Side-chain swaps in a minibinder against a DUF4258 protein

The target is a DUF4258 domain-containing protein from unclassified Euryarchaeota.

Target sequence, possibly one domain of the protein: MLPFDIDEISIDVSKHFRNTWMRKWNWDQFDLREALREAYRVSRLGGMKWEVFVRKHGGKKLVIVYDAQTEEVFVITGAEG

Starting binder sequence: MSEELRGLSPEARELIMETIEWMGRQYMKQFKDIYEELAESEDREEVVRRGRERFMEYARENPELFDSVEEAERVFDRMVELMLRALQ

The predicted pose of the binder on its target:
């Protein structure tokens, strides 16, 4: 389902996602990786960009950039639902 | 900054710029040979010109990697900026 191996991927986050969504959801980096592990819907938006829908204390959406050559992910932003 | 960004909130503009910076860092890894040419050349403007042509050809051959030609141009500009700063 995820286009990457959640146990091997390196995850970084935008300042917006850290300061707004991670703070609101009280997530640290472990919580973020676990939320991605529990993804129930994944859609490619185009380019290296993906929407990932997770269920962690309610439905949430993550918008990410995934670089398959380096196995790195950058979380751009989030939303409820 | 283009006119496409003018109608966006300050927060949306910042998000776009953070994403472009991250993408520029990723492509810096893929286009390391441009960096090596910049480090060796006495005509950096020519290296950048040739590099831009190559990067934009890559973007045209892989249209699914960028939201638009404008995004690809911004990513290239940021990549080169990062390379030049690393050489200081």
């Amino acid at each position: 389902m995820l286009p990457f191996d959640i146990d091997e991927i390196s995850i970084d986050v935008s300042k917006h996602f850290r300061n707004t969504w991670m703070r609101k959801w009280n997530w640290d980096q472990f919580d973020l990786r676990e939320a991605l592990r529990e993804a129930y819907r994944v859609s490619r938006l185009g380019g290296m960009k993906w929407e990932v829908f997770v269920r962690k204390h309610g439905g949430k959406k993550l918008v990410i950039v995934y670089d398959a050559q380096t196995e790195e992910v950058f979380v751009i932003t989030g939303a409820e639902g | 900054m283009s006119e496409e960004l003018r109608g966006l909130s300050p927060e949306a503009r910042e998000l776009i710029m953070e994403t472009i910076e991250w993408m520029g860092r990723q492509y810096m890894k893929q286009f390391k040979d441009i960096y090596e040419e910049l480090a060796e050349s006495e005509d950096r403007e020519e290296v950048v010109r040739r590099g831009r042509e190559r990067f934009m050809e890559y973007a045209r051959e892989n249209p699914e990697l960028f939201d638009s030609v404008e995004e690809a141009e911004r990513v290239f500009d940021r990549m080169v900026e990062l390379m030049l700063r690393a050489l200081q």

All structures and outcomes here come from computation, and none has been measured in the laboratory.

Round 1. On the binder's first helix, L15 rests against the target's H16, I76 and T77, while W22 lies on target V65, E72 and F74. What happens with L15V and W22M? Prediction: The variant is expected to be a weaker binder, and the starting design remains the current lead. It cannot be placed reliably on the target. Both side chains shrink, so lost hydrophobic contact is a plausible cause.

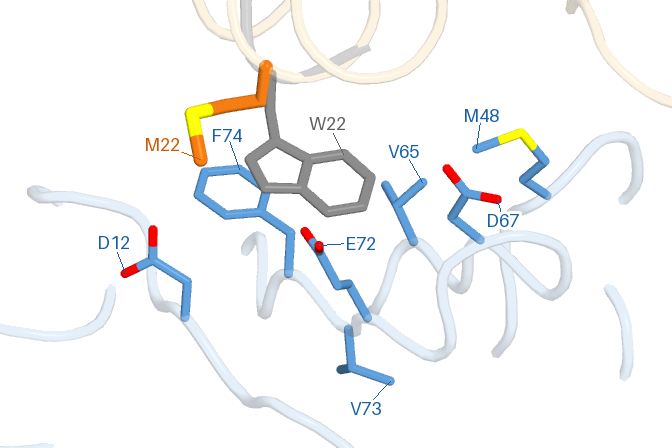
W22M overlaid on the starting pose, with the old side chain gray, the new one orange, and target residues including V65, E72 and F74 blue. Here and below, any dashes link polar atoms that lie close in one sampled model; a bond that most other predictions lack is treated as absent in the text.

Round 2. Binder L15 meets target H16, I76 and T77, and the binder's loop residue D67 forms a salt bridge with target K49. How do L15I and D67E fare? Prediction: The pair is predicted to improve binding and becomes the current lead. I15 keeps the same partners, while E67 keeps the bridge and also reaches target G46. Glutamate's extra length may suit this gap, though either swap could be responsible.

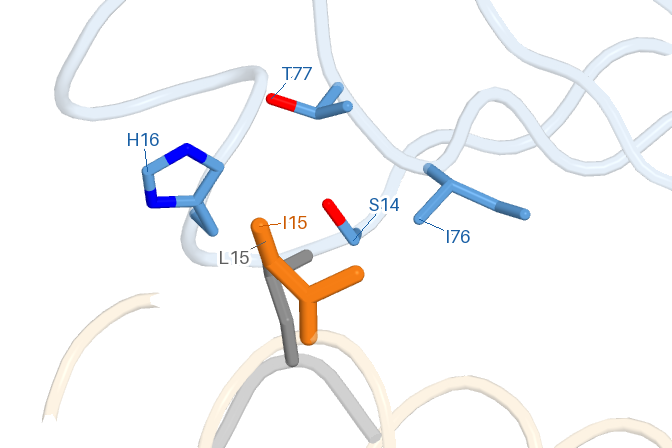
L15I beside target S14, H16, I76 and T77.

Round 3. On the first helix, binder Q26 hydrogen-bonds to the target's D67, T70 and E72, and binder Q30 grazes target Q69. What do Q26R and Q30R bring? Prediction: They are expected to reduce affinity and are dropped. R26 forms a salt bridge with target D67 and a hydrogen bond to target Q69, but gives up T70 and E72. R30 finds no lasting partner, and contacts shift around target H16. The new charge pair may not repay the loss of glutamine's hydrogen bonds.

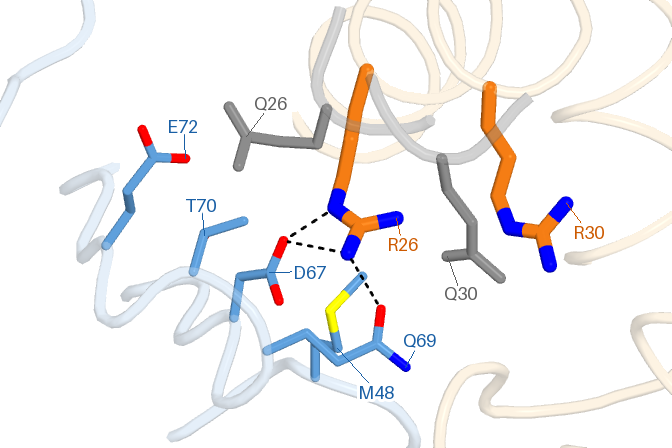
Q26R and Q30R near target D67, Q69, T70 and E72.

Round 4. Binder T19 sits at the fringe of target K49, V65, F74 and I76. One turn along, W22 covers target V65, D67, E72 and F74. Where do T19V and W22N leave the design? Prediction: It comes out far behind in the prediction, with no dependable binding arrangement, and the current lead stays. Small, polar asparagine probably cannot replace a broad ring on this partly hydrophobic patch, although T19V may contribute.

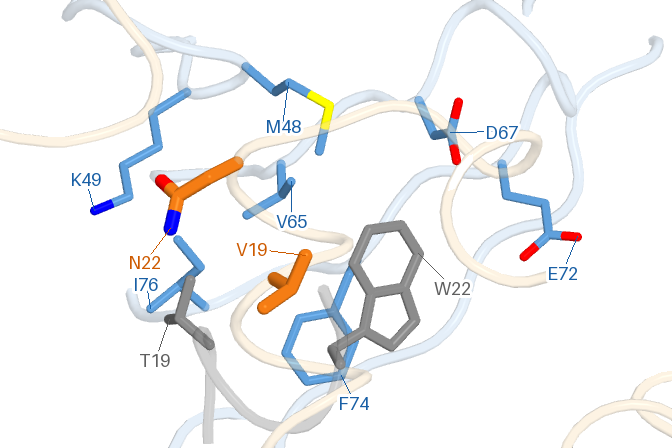
W22N and T19V overlaid on the earlier design's pose, near target K49, V65, F74 and I76.

Round 5. In the binder's loop, F66 brushes target G47, and E67 touches target G46 and pairs with K49. What follows from F66Y and E67Q? Prediction: They are predicted to impair binding severely and are not kept. The binder's position becomes uncertain. Glutamine has glutamate's shape without its charge, so losing the salt bridge is a likely factor, though tyrosine's added hydroxyl could also matter.

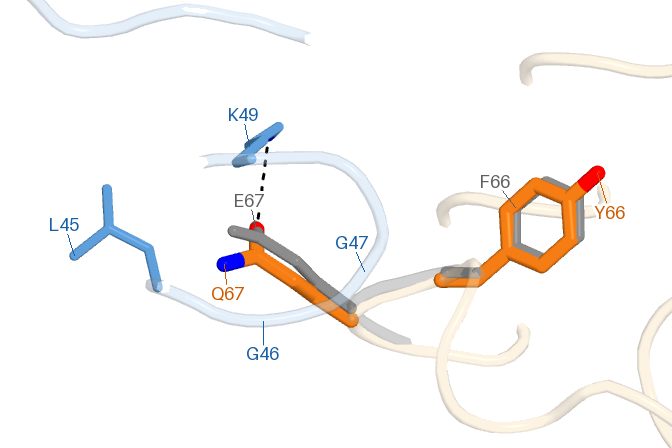
E67Q and F66Y near target L45, G46, G47 and K49.

Round 6. Binder E11, early in the first helix, hydrogen-bonds to target H16, and loop residue L65 leans on target M48. What is the effect of E11R and L65W? Prediction: This variant is expected to be a weaker binder and is set aside. R11 still touches target H16 but loses the hydrogen bond, and W65 reaches no partner beyond target M48. Binder T19 takes over from I15 against target I76. The extra bulk seems to offer little in return for the lost bond.

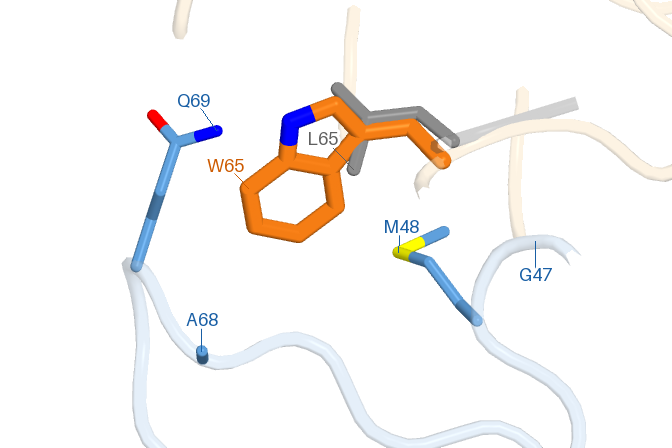
L65W near target G47, M48, A68 and Q69.

Round 7. Binder L65 contacts target M48, and binder E67 contacts target G46 and K49. How does the loop respond to L65V and E67D? Prediction: The design comes out behind in the prediction, leaving the current lead in place. V65 keeps the contact with target M48 and forms a backbone hydrogen bond to it. D67 still bridges to target K49 but misses G46. Hydrogen bonds from binder Q26 to target D67 and from binder Y58 to target Q69 disappear, suggesting that shorter loop side chains alter how the binder sits.

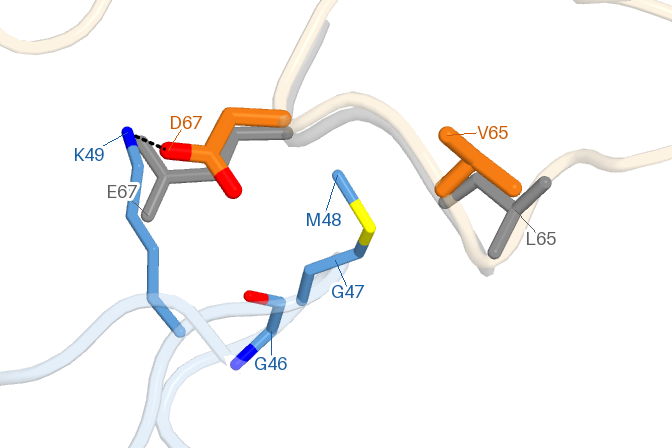
E67D and L65V beside target G46, G47, M48 and K49.

Round 8. Binder E21, on the first helix, has no lasting contact with the target. What does the charge reversal E21R do? Prediction: This single swap is expected to reduce affinity sharply and is discarded. No reliable complex emerges. The contacts do not explain this, but a change in the helix's charge balance is one possibility.

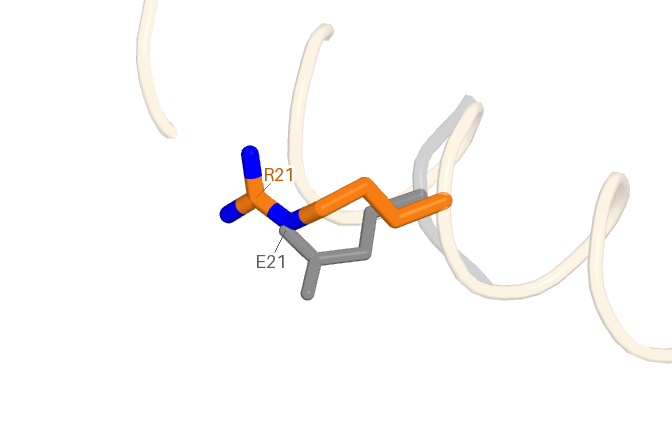
E21R, with no target residue close enough to draw.

Round 9. Binder M28, on the first helix, makes no regular target contact, while binder E67 meets target G46 and K49. What comes of M28A and E67D? Prediction: Together they are predicted to impair binding, so neither is kept. A28 stays out of contact. D67 holds the salt bridge and hydrogen-bonds to the backbone of target G47, but again loses G46. This fits a preference for glutamate's reach, although E67D is accompanied by another swap both times.

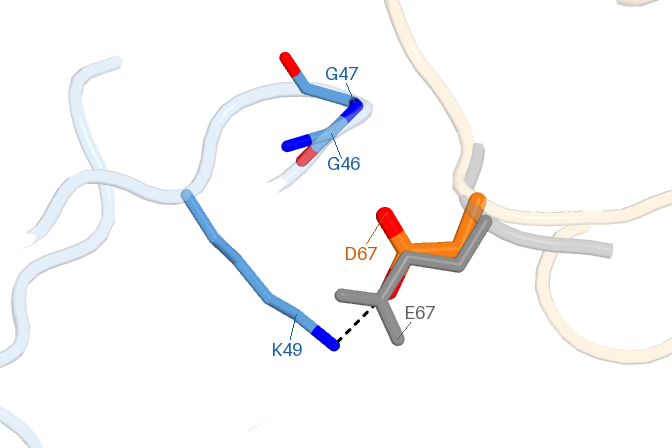
E67D beside target G46, G47 and K49.

Round 10. Farther along the first helix, binder K29 forms a salt bridge with target E72, and Q30 skims target Q69. How do the hydrophobic swaps K29F and Q30V perform? Prediction: The result is expected to be a much weaker binder, with no trustworthy placement, and the current lead holds. Neither new side chain can pair with a charge or form a hydrogen bond, which probably suits this polar edge poorly.

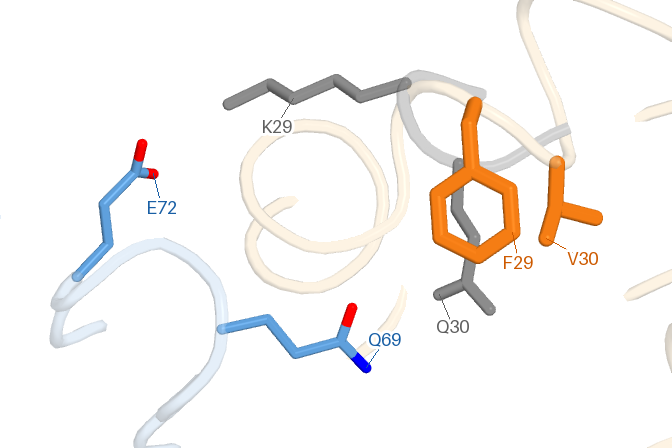
K29F and Q30V overlaid on the earlier design's pose, near target Q69 and E72.

Round 11. Binder E14 lightly touches target H16, and binder I15 nestles against target H16, I76 and T77. What changes with E14D and I15L? Prediction: The pair comes out behind in the prediction and is dropped. D14 falls out of contact, and L15 loses target T77. Binder E18 gains target F74 but loses a hydrogen bond to the backbone of target H16. Isoleucine's branching may fit this site better, though the shorter acid could equally be the cause.

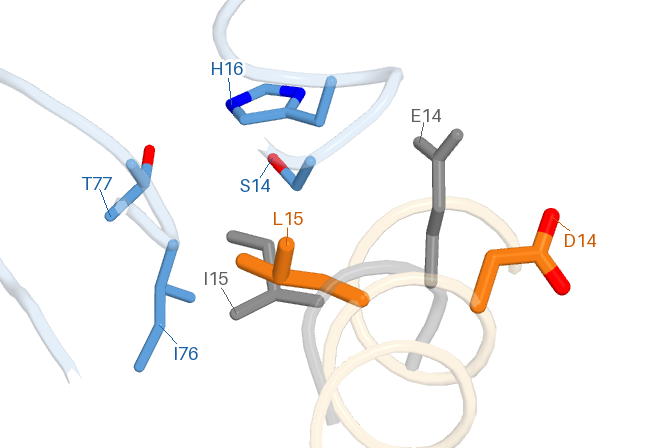
I15L and E14D near target S14, H16, I76 and T77.

Round 12. Binder A12 and I20 both lie on the first helix without a steady hold on the target. Do A12E and I20L make a difference? Prediction: They are expected to enhance affinity, and this becomes the current lead. Neither new residue engages the target, so the contacts offer no explanation. Leucine generally favors helices more than isoleucine does, which might steady the binder.

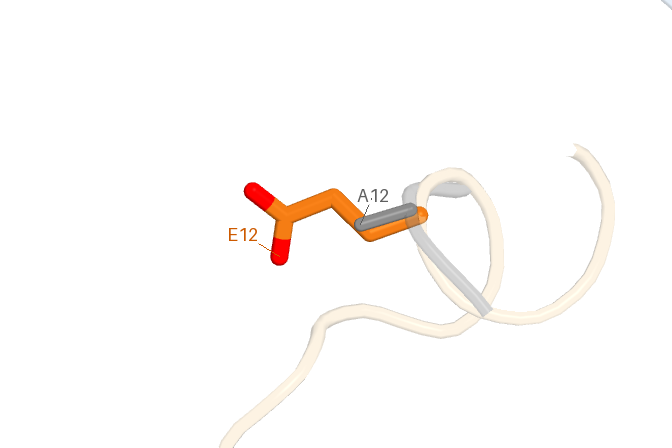
A12E, with no target residue within drawing range.

Round 13. Y58, on the binder's third helix, hydrogen-bonds to target Q69, while R78, on the fourth, has no regular target partner. What results from Y58F and R78H? Prediction: The variant is expected to be a weaker binder and is not kept. Neither new residue holds on to the target, although binder M23 and L65 gain contact with target M48. Losing tyrosine's hydroxyl, and with it the bond to Q69, is the likeliest reason.

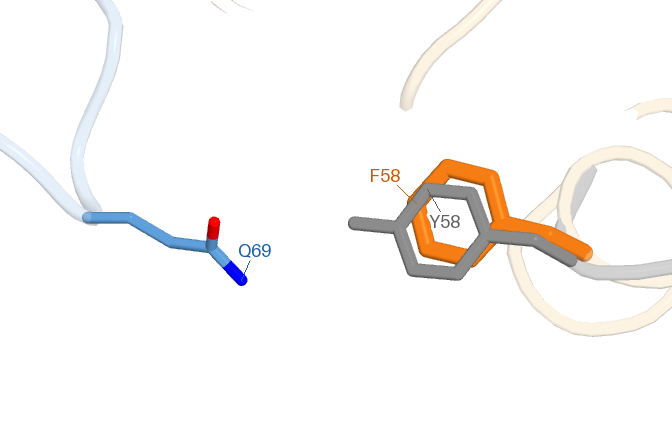
Y58F beside target Q69.

Round 14. Binder E14 grazes target H16, and binder E67 touches target G46 and pairs with K49. How does the design take E14Q and E67K? Prediction: These swaps are predicted to impair binding, and the current lead stands. Q14 settles against target H16. K67 still reaches target G46 but puts a positive charge beside K49, and binder E71 also loses its bridge to that lysine. Repulsion probably outweighs any gain at H16.

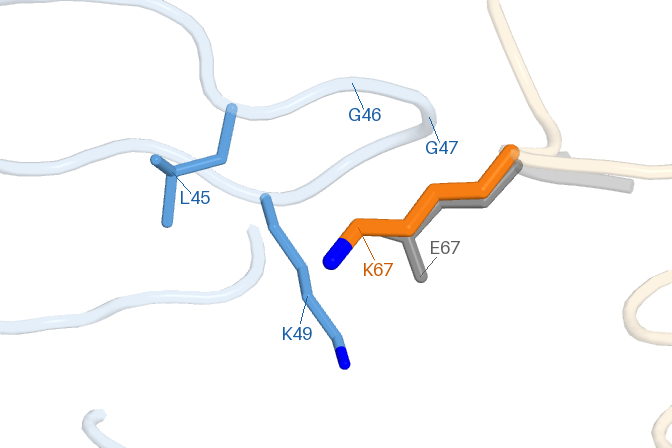
E67K near target L45, G46, G47 and K49.

Round 15. Binder Y27, on the first helix, makes glancing contact with target M48. What happens when Y27F removes its hydroxyl? Prediction: The design comes out far behind in the prediction, and tyrosine stays. F27 has no steady target contact. Binder E61 gains a salt bridge to target R44, but the hydrogen bonds from binder E18 to target H16 and from binder Y58 to target Q69 vanish. In this sequence, the swap seems to shift the wider interface unfavorably.

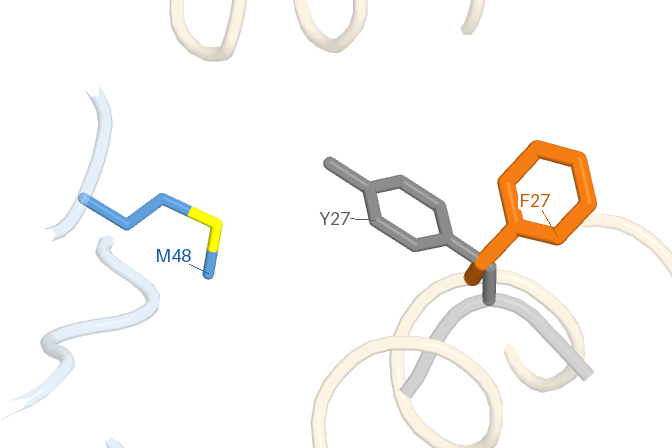
Y27F near target M48.

Round 16. Neither binder I16, on the first helix, nor R74, on the fourth, has a consistent target contact. What do I16Y and R74L do? Prediction: The variant is expected to be a stronger binder and becomes the current lead. Y16 just reaches target K49, and L74 stays off the target. Binder E18, T19 and M23 now meet target F74, I76 and M48, respectively, while binder E11 leaves target H16 and I15 leaves I76. The gain may come indirectly, from the first helix settling differently against hydrophobic residues.

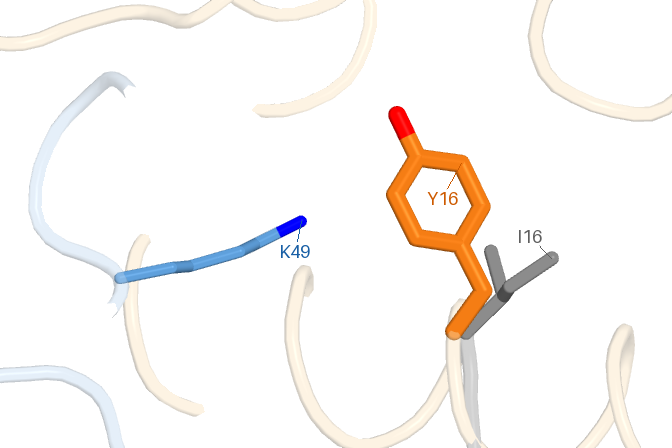
I16Y near target K49.

Round 17. In the current lead, binder K29 has no steady partner, and E71, on the fourth helix, forms a salt bridge with target K49. How do K29R and E71Q turn out? Prediction: They are expected to reduce affinity greatly and are discarded. R29 bridges to target E72, but Q71 loses touch with the target, and binder E67 no longer lies snugly against target G46 and K49. Weakening the acidic pair around K49 probably costs more than the new bridge provides.

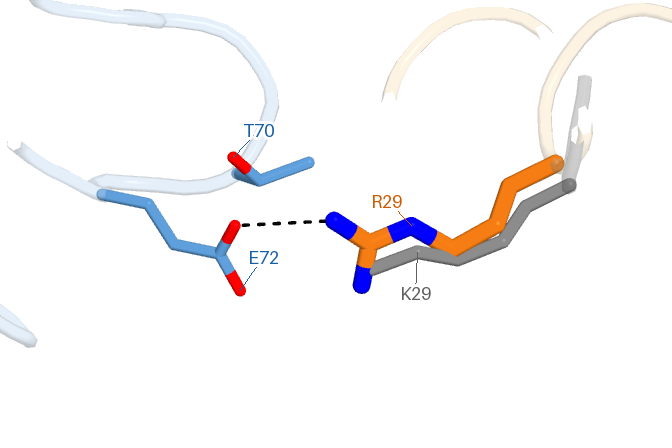
K29R near target T70 and E72.

Round 18. Binder Y27 still only brushes target M48, but the current lead now carries Y16 and L74. What does Y27F do in this setting? Prediction: It is predicted to improve binding and becomes the current lead. F27 now rests against target M48, taking over from binder M23, while binder Q26 loses its bond to target E72. Since the same swap falls far behind in round 15, I16Y and R74L together seem to let the nonpolar ring reach the methionine.

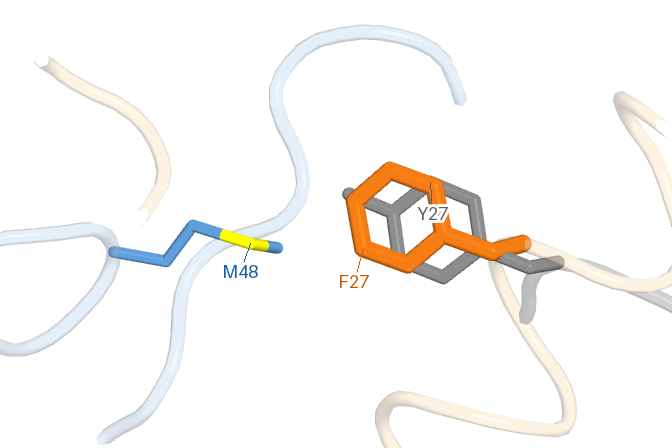
Y27F beside target M48.

The best design overall is that of round 18, carrying A12E, L15I, I16Y, I20L, Y27F, D67E and R74L. It is expected to be a much stronger binder than the starting design, and its interface is modelled with confidence.

Final binder sequence: MSEELRGLSPEEREIYMETLEWMGRQFMKQFKDIYEELAESEDREEVVRRGRERFMEYARENPELFESVEEAELVFDRMVELMLRALQ

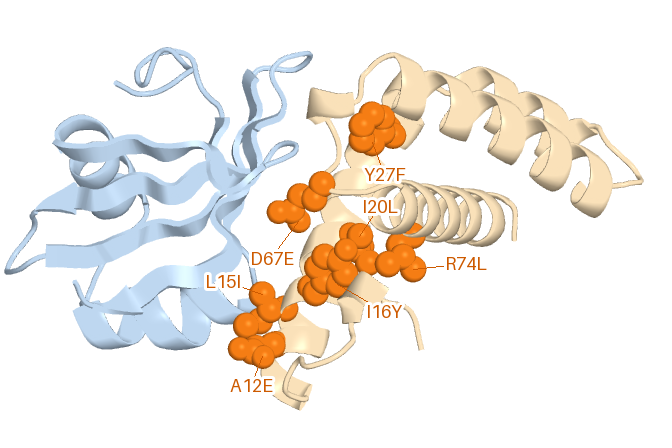
The whole final complex, with the target pale blue, the binder pale orange, and side chains that differ from the start as orange spheres.

What does this target want from a binder? The predictions favor a helix that lays a large aromatic side chain, W22, across the target's V65, D67, E72, V73 and F74. Along that helix, binder I15 meets target H16, T19 meets target I76, and E18 lies against target S14, K15 and F74. Phenylalanine at binder position 27 suits target M48, but only with Y16 and L74 present.

Around this core, the predictions favor matched polar partners: binder Q26 for target D67 and T70, a positive charge at binder 29 for target E72, and the hydroxyl of binder Y58 for target Q69. In the binder's loop, E64 hydrogen-bonds to target R44 through backbone, and L65 holds target M48. Target K49 is best served by glutamates at binder positions 67 and 71.

The predictions argue against shrinking binder W22, shortening, neutralizing or reversing the acids facing target K49, and making binder positions 29 and 30 hydrophobic. Most of these lessons rest on paired swaps, so they are inferences. The predictions also disfavor arginine at binder 21, a reminder that positions away from the target can matter too.